# Remodelling a nanobody against a DUF2249 protein

The target was a bacterial DUF2249 domain-containing protein.

Target sequence: MNFQKPTGAIYDVRRLPSERKQSAVLSMFDGLRPSQTFTVVLDFDPDKLKRQFEAFFAGEHIWVCLKPGPPEWLIEIARPQSAR

Starting nanobody, numbered sequentially: QLQLVESGGGLVQAGGSMRLSCAASGTGSILYMGWHRQAPGKQRELVARIGSVSTTYDDSVKGRFTISRDNTKNTVYLQMNSLKVEDTAVYYCAALAGGIIGGRYTVDDYWGQGTQVTVSS

All structures and outcomes described here were computed, with effects judged at the predicted interface rather than measured.

## Arg49Trp, Asp58Gln and Leu96Phe

Incorporating Arg49Trp and Asp58Gln in the nanobody's CDR2, with Leu96Phe in CDR3, was predicted to reduce affinity. Neither this candidate nor the starting nanobody could be placed reliably on the target, so contacts offered no explanation. The starting sequence remained the working design.

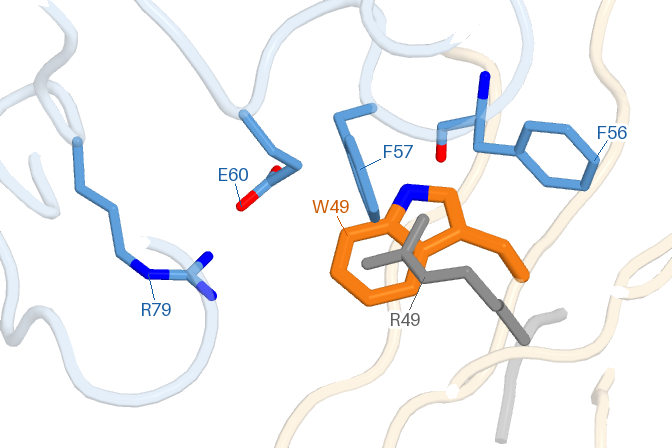
Arg49Trp with target Phe56, Phe57 and Glu60, showing the old side chain in gray, the new in orange and target residues in blue. In every panel, a dashed line is a polar contact in that particular model; the text goes by what most predictions agree on, which may be fewer bonds.

## Arg49Glu, Asp58Tyr and Ala94Ile

With Arg49Glu, Asp58Tyr and Ala94Ile, predicted binding weakened. These replacements reversed one CDR2 charge, removed another and enlarged a CDR3 side chain, but the binding geometry stayed uncertain. They were discarded.

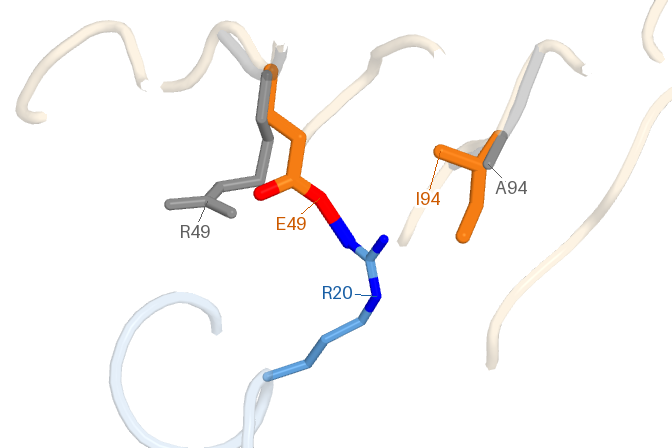
Arg49Glu and Ala94Ile with target Arg20, the old binder superimposed on the new pose.

## Asp58Gln, Ala95Leu and Asp109Gln

Computationally, the candidate carrying Asp58Gln, Ala95Leu and Asp109Gln bound comparably to the working design. Removing two negative charges and adding hydrophobic bulk produced no well-defined complex, and nothing was carried forward.

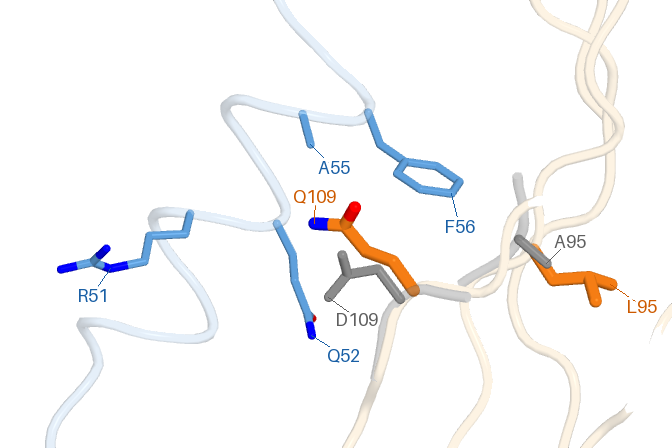
Asp109Gln and Ala95Leu with target Arg51, Gln52, Ala55 and Phe56.

## Tyr105Leu and Thr106Val

Introducing Tyr105Leu and Thr106Val left predicted affinity about the same. Both removed hydroxyl groups from CDR3, but the more hydrophobic loop still found no convincing site. Neither was kept.

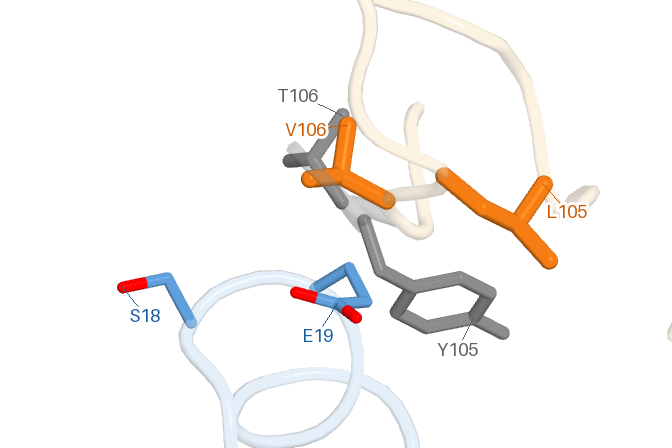
Tyr105Leu and Thr106Val with target Ser18 and Glu19, the old binder superimposed on the new pose.

## Ser54Tyr, Gly102Pro and Tyr105Phe

With Ser54Tyr, Gly102Pro and Tyr105Phe, modelled binding weakened, and the candidate was dropped. CDR2 gained an aromatic ring, while CDR3 gained a rigid proline and lost a hydroxyl. Without a dependable structure, the cause remained unknown.

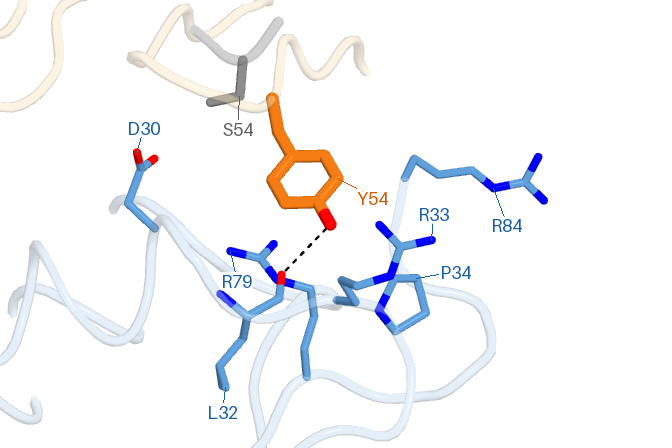
Ser54Tyr with target residues including Asp30, Arg33 and Arg79.

## Tyr32Asn, Asp58Gln and Thr106His

The candidate bearing Tyr32Asn, Asp58Gln and Thr106His was computed to bind much like the working design, which was retained. A polar replacement in each CDR left the nanobody's orientation unresolved.

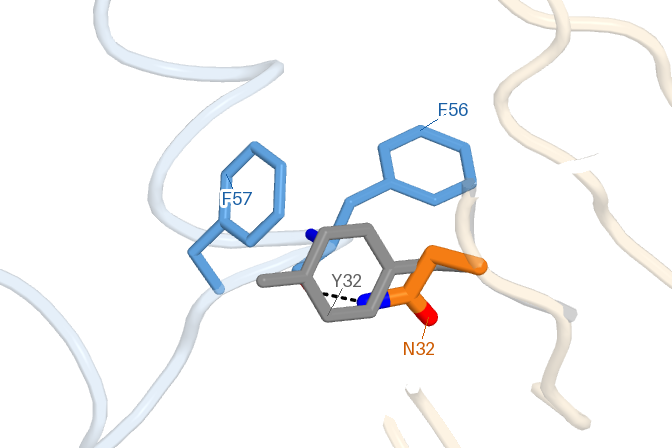
Tyr32Asn with target Phe56 and Phe57, the old binder superimposed on the new pose.

## Val107Glu and Asp108Leu

Incorporating Val107Glu and Asp108Leu lowered predicted affinity. The pair reversed the order of a hydrophobic and an acidic residue in CDR3, yielded no trustworthy contacts and was set aside.

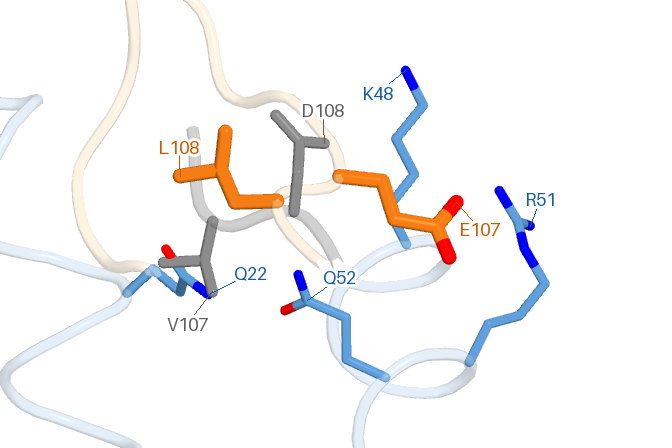
Val107Glu and Asp108Leu with target Gln22, Lys48 and Gln52, the old binder superimposed on the new pose.

## Gly28Phe, Thr56Ser and Val107Ile

With Gly28Phe, Thr56Ser and Val107Ile, predicted binding improved greatly, and this became the working design. A well-defined complex now emerged. In CDR3, Ile107 lay against target Gln22, Ser23 and Leu26 and made a backbone hydrogen bond to Gln22. In CDR2, Ser56 hydrogen-bonded to target Glu60, whereas Phe28 in CDR1 made no consistent contact.

Isoleucine's extra carbon may have fitted the helical surface around target Leu26 better, although no replacement was tested alone.

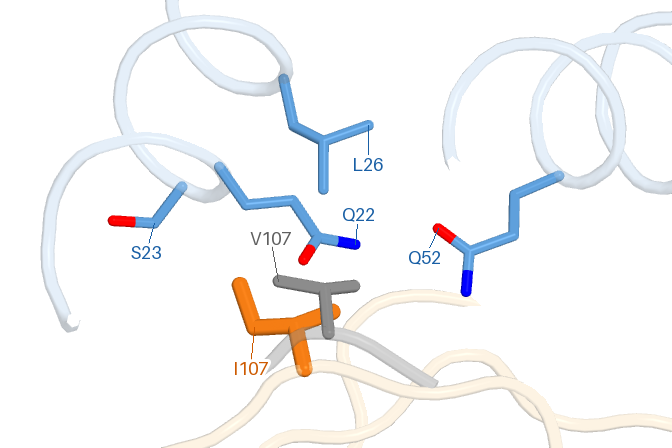
Val107Ile with target Gln22, Ser23, Leu26 and Gln52.

## Ala95Val and Asp109Trp

Computationally, the candidate carrying Ala95Val and Asp109Trp bound far less favorably than the working design and was rejected. Ala95 had only grazed target Phe56, while Asp109 had rested against target Gln52 and Phe56, hydrogen-bonding to the former. The complex became uncertain, perhaps because bulky tryptophan could not stand in for a small hydrogen-bond acceptor.

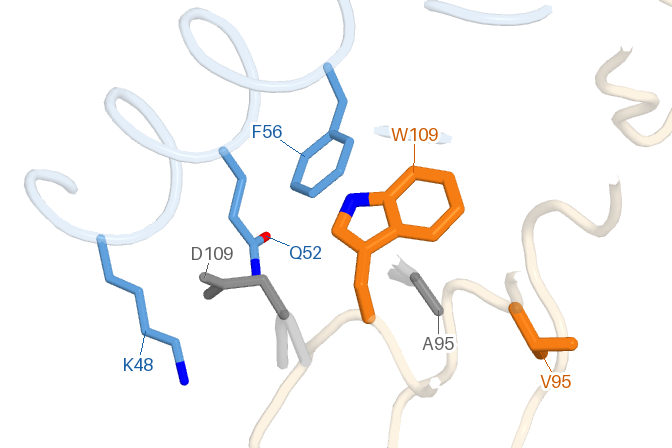
Asp109Trp and Ala95Val with target Lys48, Gln52 and Phe56.

## Arg49Val, Leu96Met and Asp108Gln

Introducing Arg49Val, Leu96Met and Asp108Gln sharply reduced predicted affinity. Arg49 had lain across target Phe56 and Phe57, hydrogen-bonded to the Phe56 backbone and formed a salt bridge with target Glu60. Leu96 had nestled among target Leu26, Gln52 and Phe56, and Asp108 had paired with target Lys48.

Neutral side chains could preserve neither salt bridge, a plausible reason why this candidate lacked a reliable placement. It was discarded.

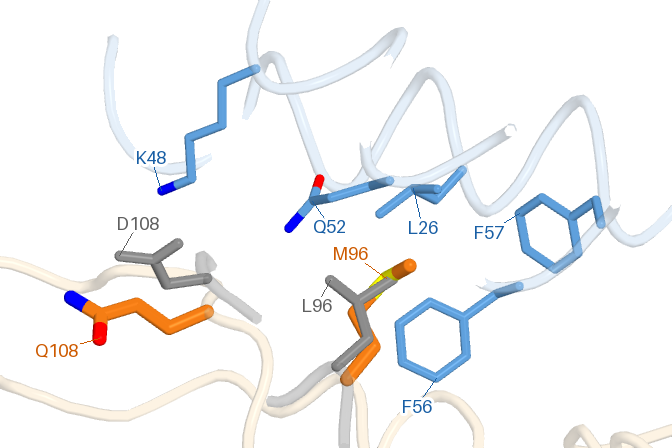
Leu96Met and Asp108Gln with target Leu26, Lys48, Gln52 and Phe56.

## Ala94Val and Ala95Phe

With Ala94Val and Ala95Phe, modelled binding improved, and both entered the working design. Val94 kept alanine's contact with target Phe56, possibly offering the ring more nonpolar surface, while Phe95 merely brushed it.

Elsewhere, binder Tyr32 gained contact with that ring, and Ile107 gained a backbone hydrogen bond to target Gln52. Binder Asp109 lost both its hydrogen bond to Gln52 and its contact with Phe56.

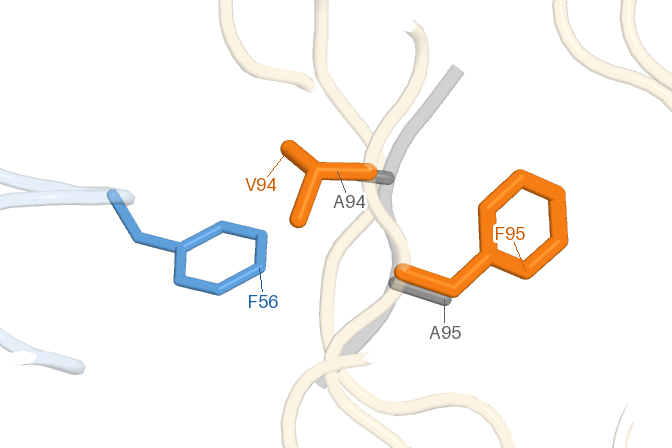
Ala94Val and Ala95Phe with target Phe56.

## Arg49Tyr, Ser56Lys and Tyr105Asn

The candidate bearing Arg49Tyr, Ser56Lys and Tyr105Asn was computed to bind far worse than the working design and was dropped. Arg49 and Ser56 had both engaged target Glu60, and Tyr105 had leaned on target Glu19. No dependable complex remained. Tyrosine's inability to form arginine's salt bridge may have contributed.

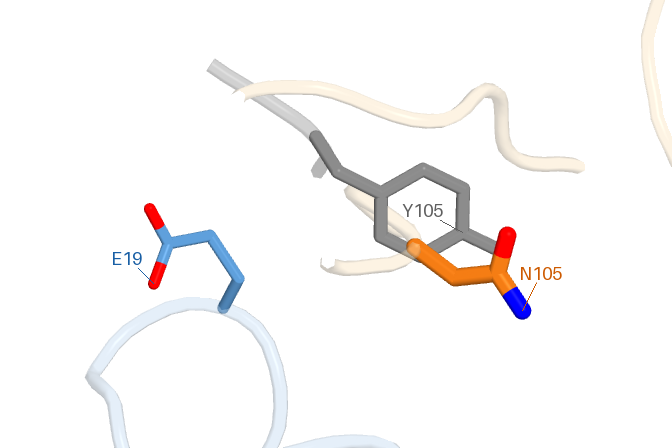
Tyr105Asn with target Glu19, the candidate superimposed on the earlier pose.

## Val53Gly, Ile100Leu and Tyr105Pro

Incorporating Val53Gly, Ile100Leu and Tyr105Pro did not appreciably alter predicted affinity, so the working design stood. Positions 53 and 100 had no persistent target contact before or after, and proline preserved the contact with target Glu19, suggesting that an aromatic ring was unnecessary there. Binder Ser52 gained a hydrogen bond to target Asp30, and Asp109 replaced Ile107 in bonding to target Gln52.

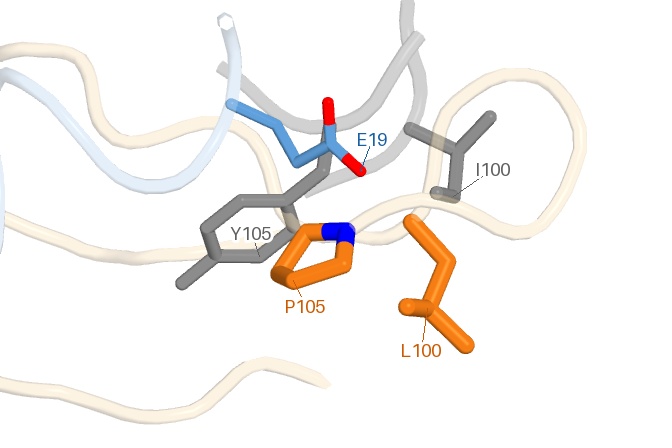
Tyr105Pro and Ile100Leu with target Glu19.

## Tyr32His, Val53Gly and Phe95Ala

With Tyr32His, Val53Gly and Phe95Ala, predicted binding improved, and all three were carried forward. His32 lost tyrosine's hydrogen bond to target Asp30 but kept a ring against target Phe56 and Phe57. Ala95 skimmed Phe56 as phenylalanine had, suggesting that bulk at 95 was dispensable.

Binder Ser52 again bonded to target Asp30, possibly because the adjacent glycine, shared with the preceding candidate, loosened CDR2. Binder Ser56 settled against target Glu60, Asp109 took over from Ile107 in bonding to target Gln52, and Arg49 lost its hydrogen bond to the target backbone.

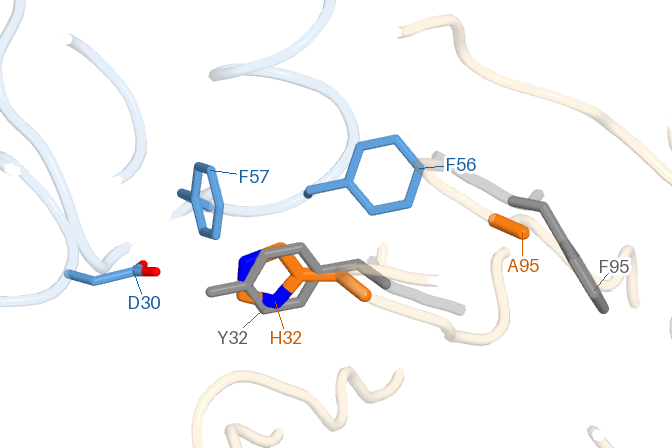
Tyr32His and Phe95Ala with target Asp30, Phe56 and Phe57.

## His32Trp, Ser56Arg and Val94Phe

Computationally, the candidate carrying His32Trp, Ser56Arg and Val94Phe bound much less favorably than the working design and was rejected. His32 and Val94 had both touched target Phe56, and Ser56 had adjoined target Glu60. Enlarging all three probably crowded the interface, which could no longer be modelled with confidence.

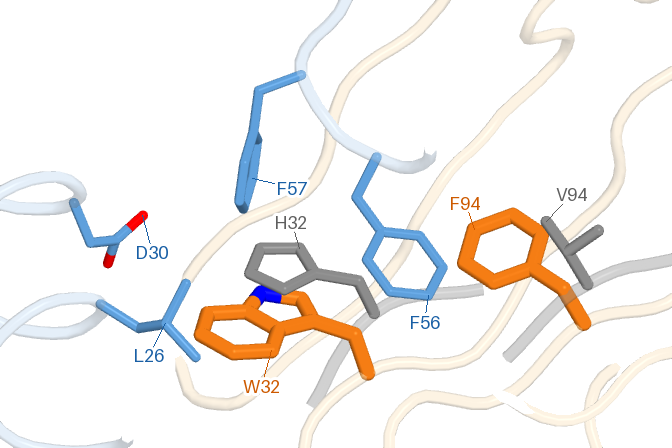
His32Trp and Val94Phe with target Leu26, Asp30, Phe56 and Phe57.

## His32Tyr, Val94Ala and Tyr105Leu

Introducing His32Tyr, Val94Ala and Tyr105Leu reduced predicted affinity, and none was kept. Tyr32 regained its hydrogen bond to target Asp30 but lost contact with target Phe56, which the smaller Ala94 still touched. Leu105 scarcely reached target Glu19. Binder Arg49 recovered its bond to the target backbone, while binder Lys62 approached the similarly charged target Arg84. Poorer packing or repulsion may have outweighed the restored hydrogen bonds.

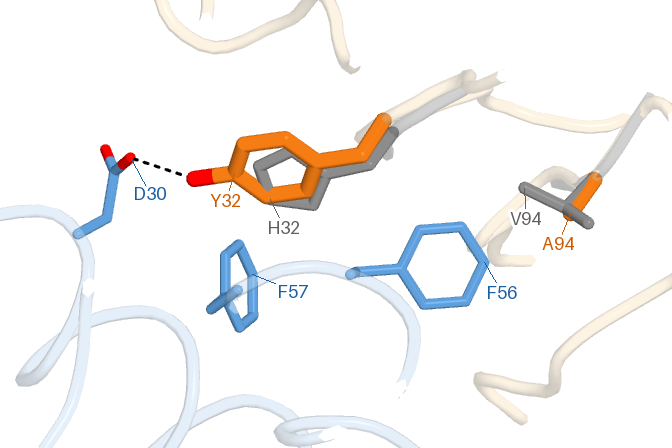
His32Tyr and Val94Ala with target Asp30, Phe56 and Phe57.

## Ala95Arg, Leu96Tyr and Asp109Gln

With Ala95Arg, Leu96Tyr and Asp109Gln, modelled binding weakened severely, and the working design was retained. All three original residues had bordered target Phe56, Ala95 only marginally. Added charge and bulk near that ring may explain why no credible complex was found.

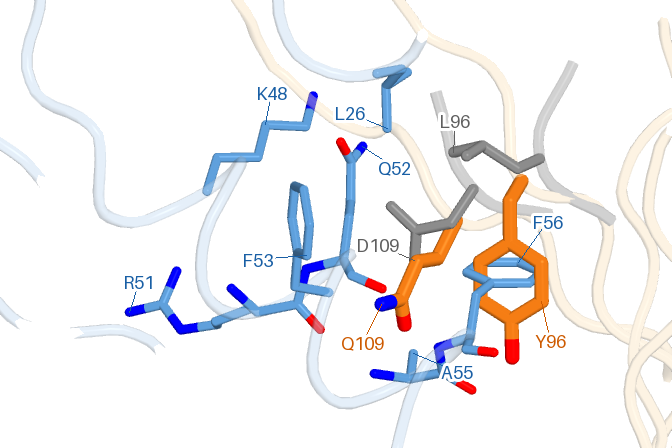
Leu96Tyr and Asp109Gln with target Leu26, Gln52 and Phe56, the candidate superimposed on the earlier pose.

## The final design and the target's preferences

The best design carried Gly28Phe, Tyr32His, Val53Gly, Thr56Ser, Ala94Val and Val107Ile. It was predicted to bind far better than the starting nanobody, through a confidently modelled interface.

Final sequence: QLQLVESGGGLVQAGGSMRLSCAASGTFSILHMGWHRQAPGKQRELVARIGSGSTSYDDSVKGRFTISRDNTKNTVYLQMNSLKVEDTAVYYCVALAGGIIGGRYTIDDYWGQGTQVTVSS

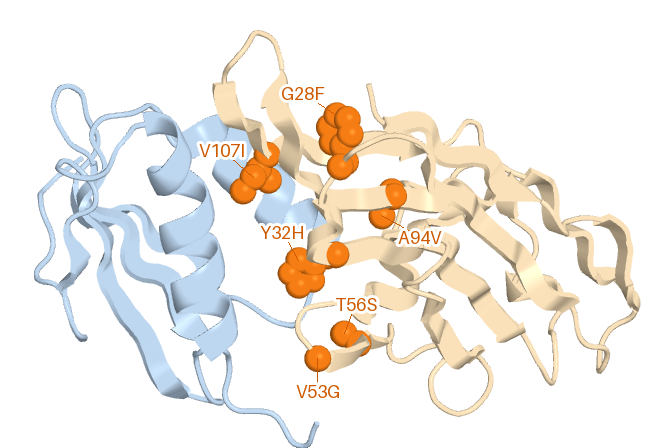
The final complex, with the target pale blue, the binder pale orange and side chains differing from the start as orange spheres.

The predictions favored surrounding target Phe56 with moderately sized side chains: a compact ring at binder position 32 and aliphatic Val94 and Leu96. Framework Leu46 joined this cluster, and framework His36 hydrogen-bonded to the backbone of target Ala55. Hydrophobic Ile107 covered the helix bearing target Leu26.

Around this core, they favored complementary polar groups: binder Arg49 and a small Ser56 facing target Glu60, Asp108 facing target Lys48, Asp109 facing target Gln52, and Ser52 facing target Asp30. Position 105 accommodated tyrosine or proline.

Because replacements always came in groups, the cautions remained inferences. The predictions argued against removing the charges at binder positions 49 and 108, placing long basic residues at 56, or crowding the core with tryptophan at 32 or aromatic rings at 94, 96 or 109.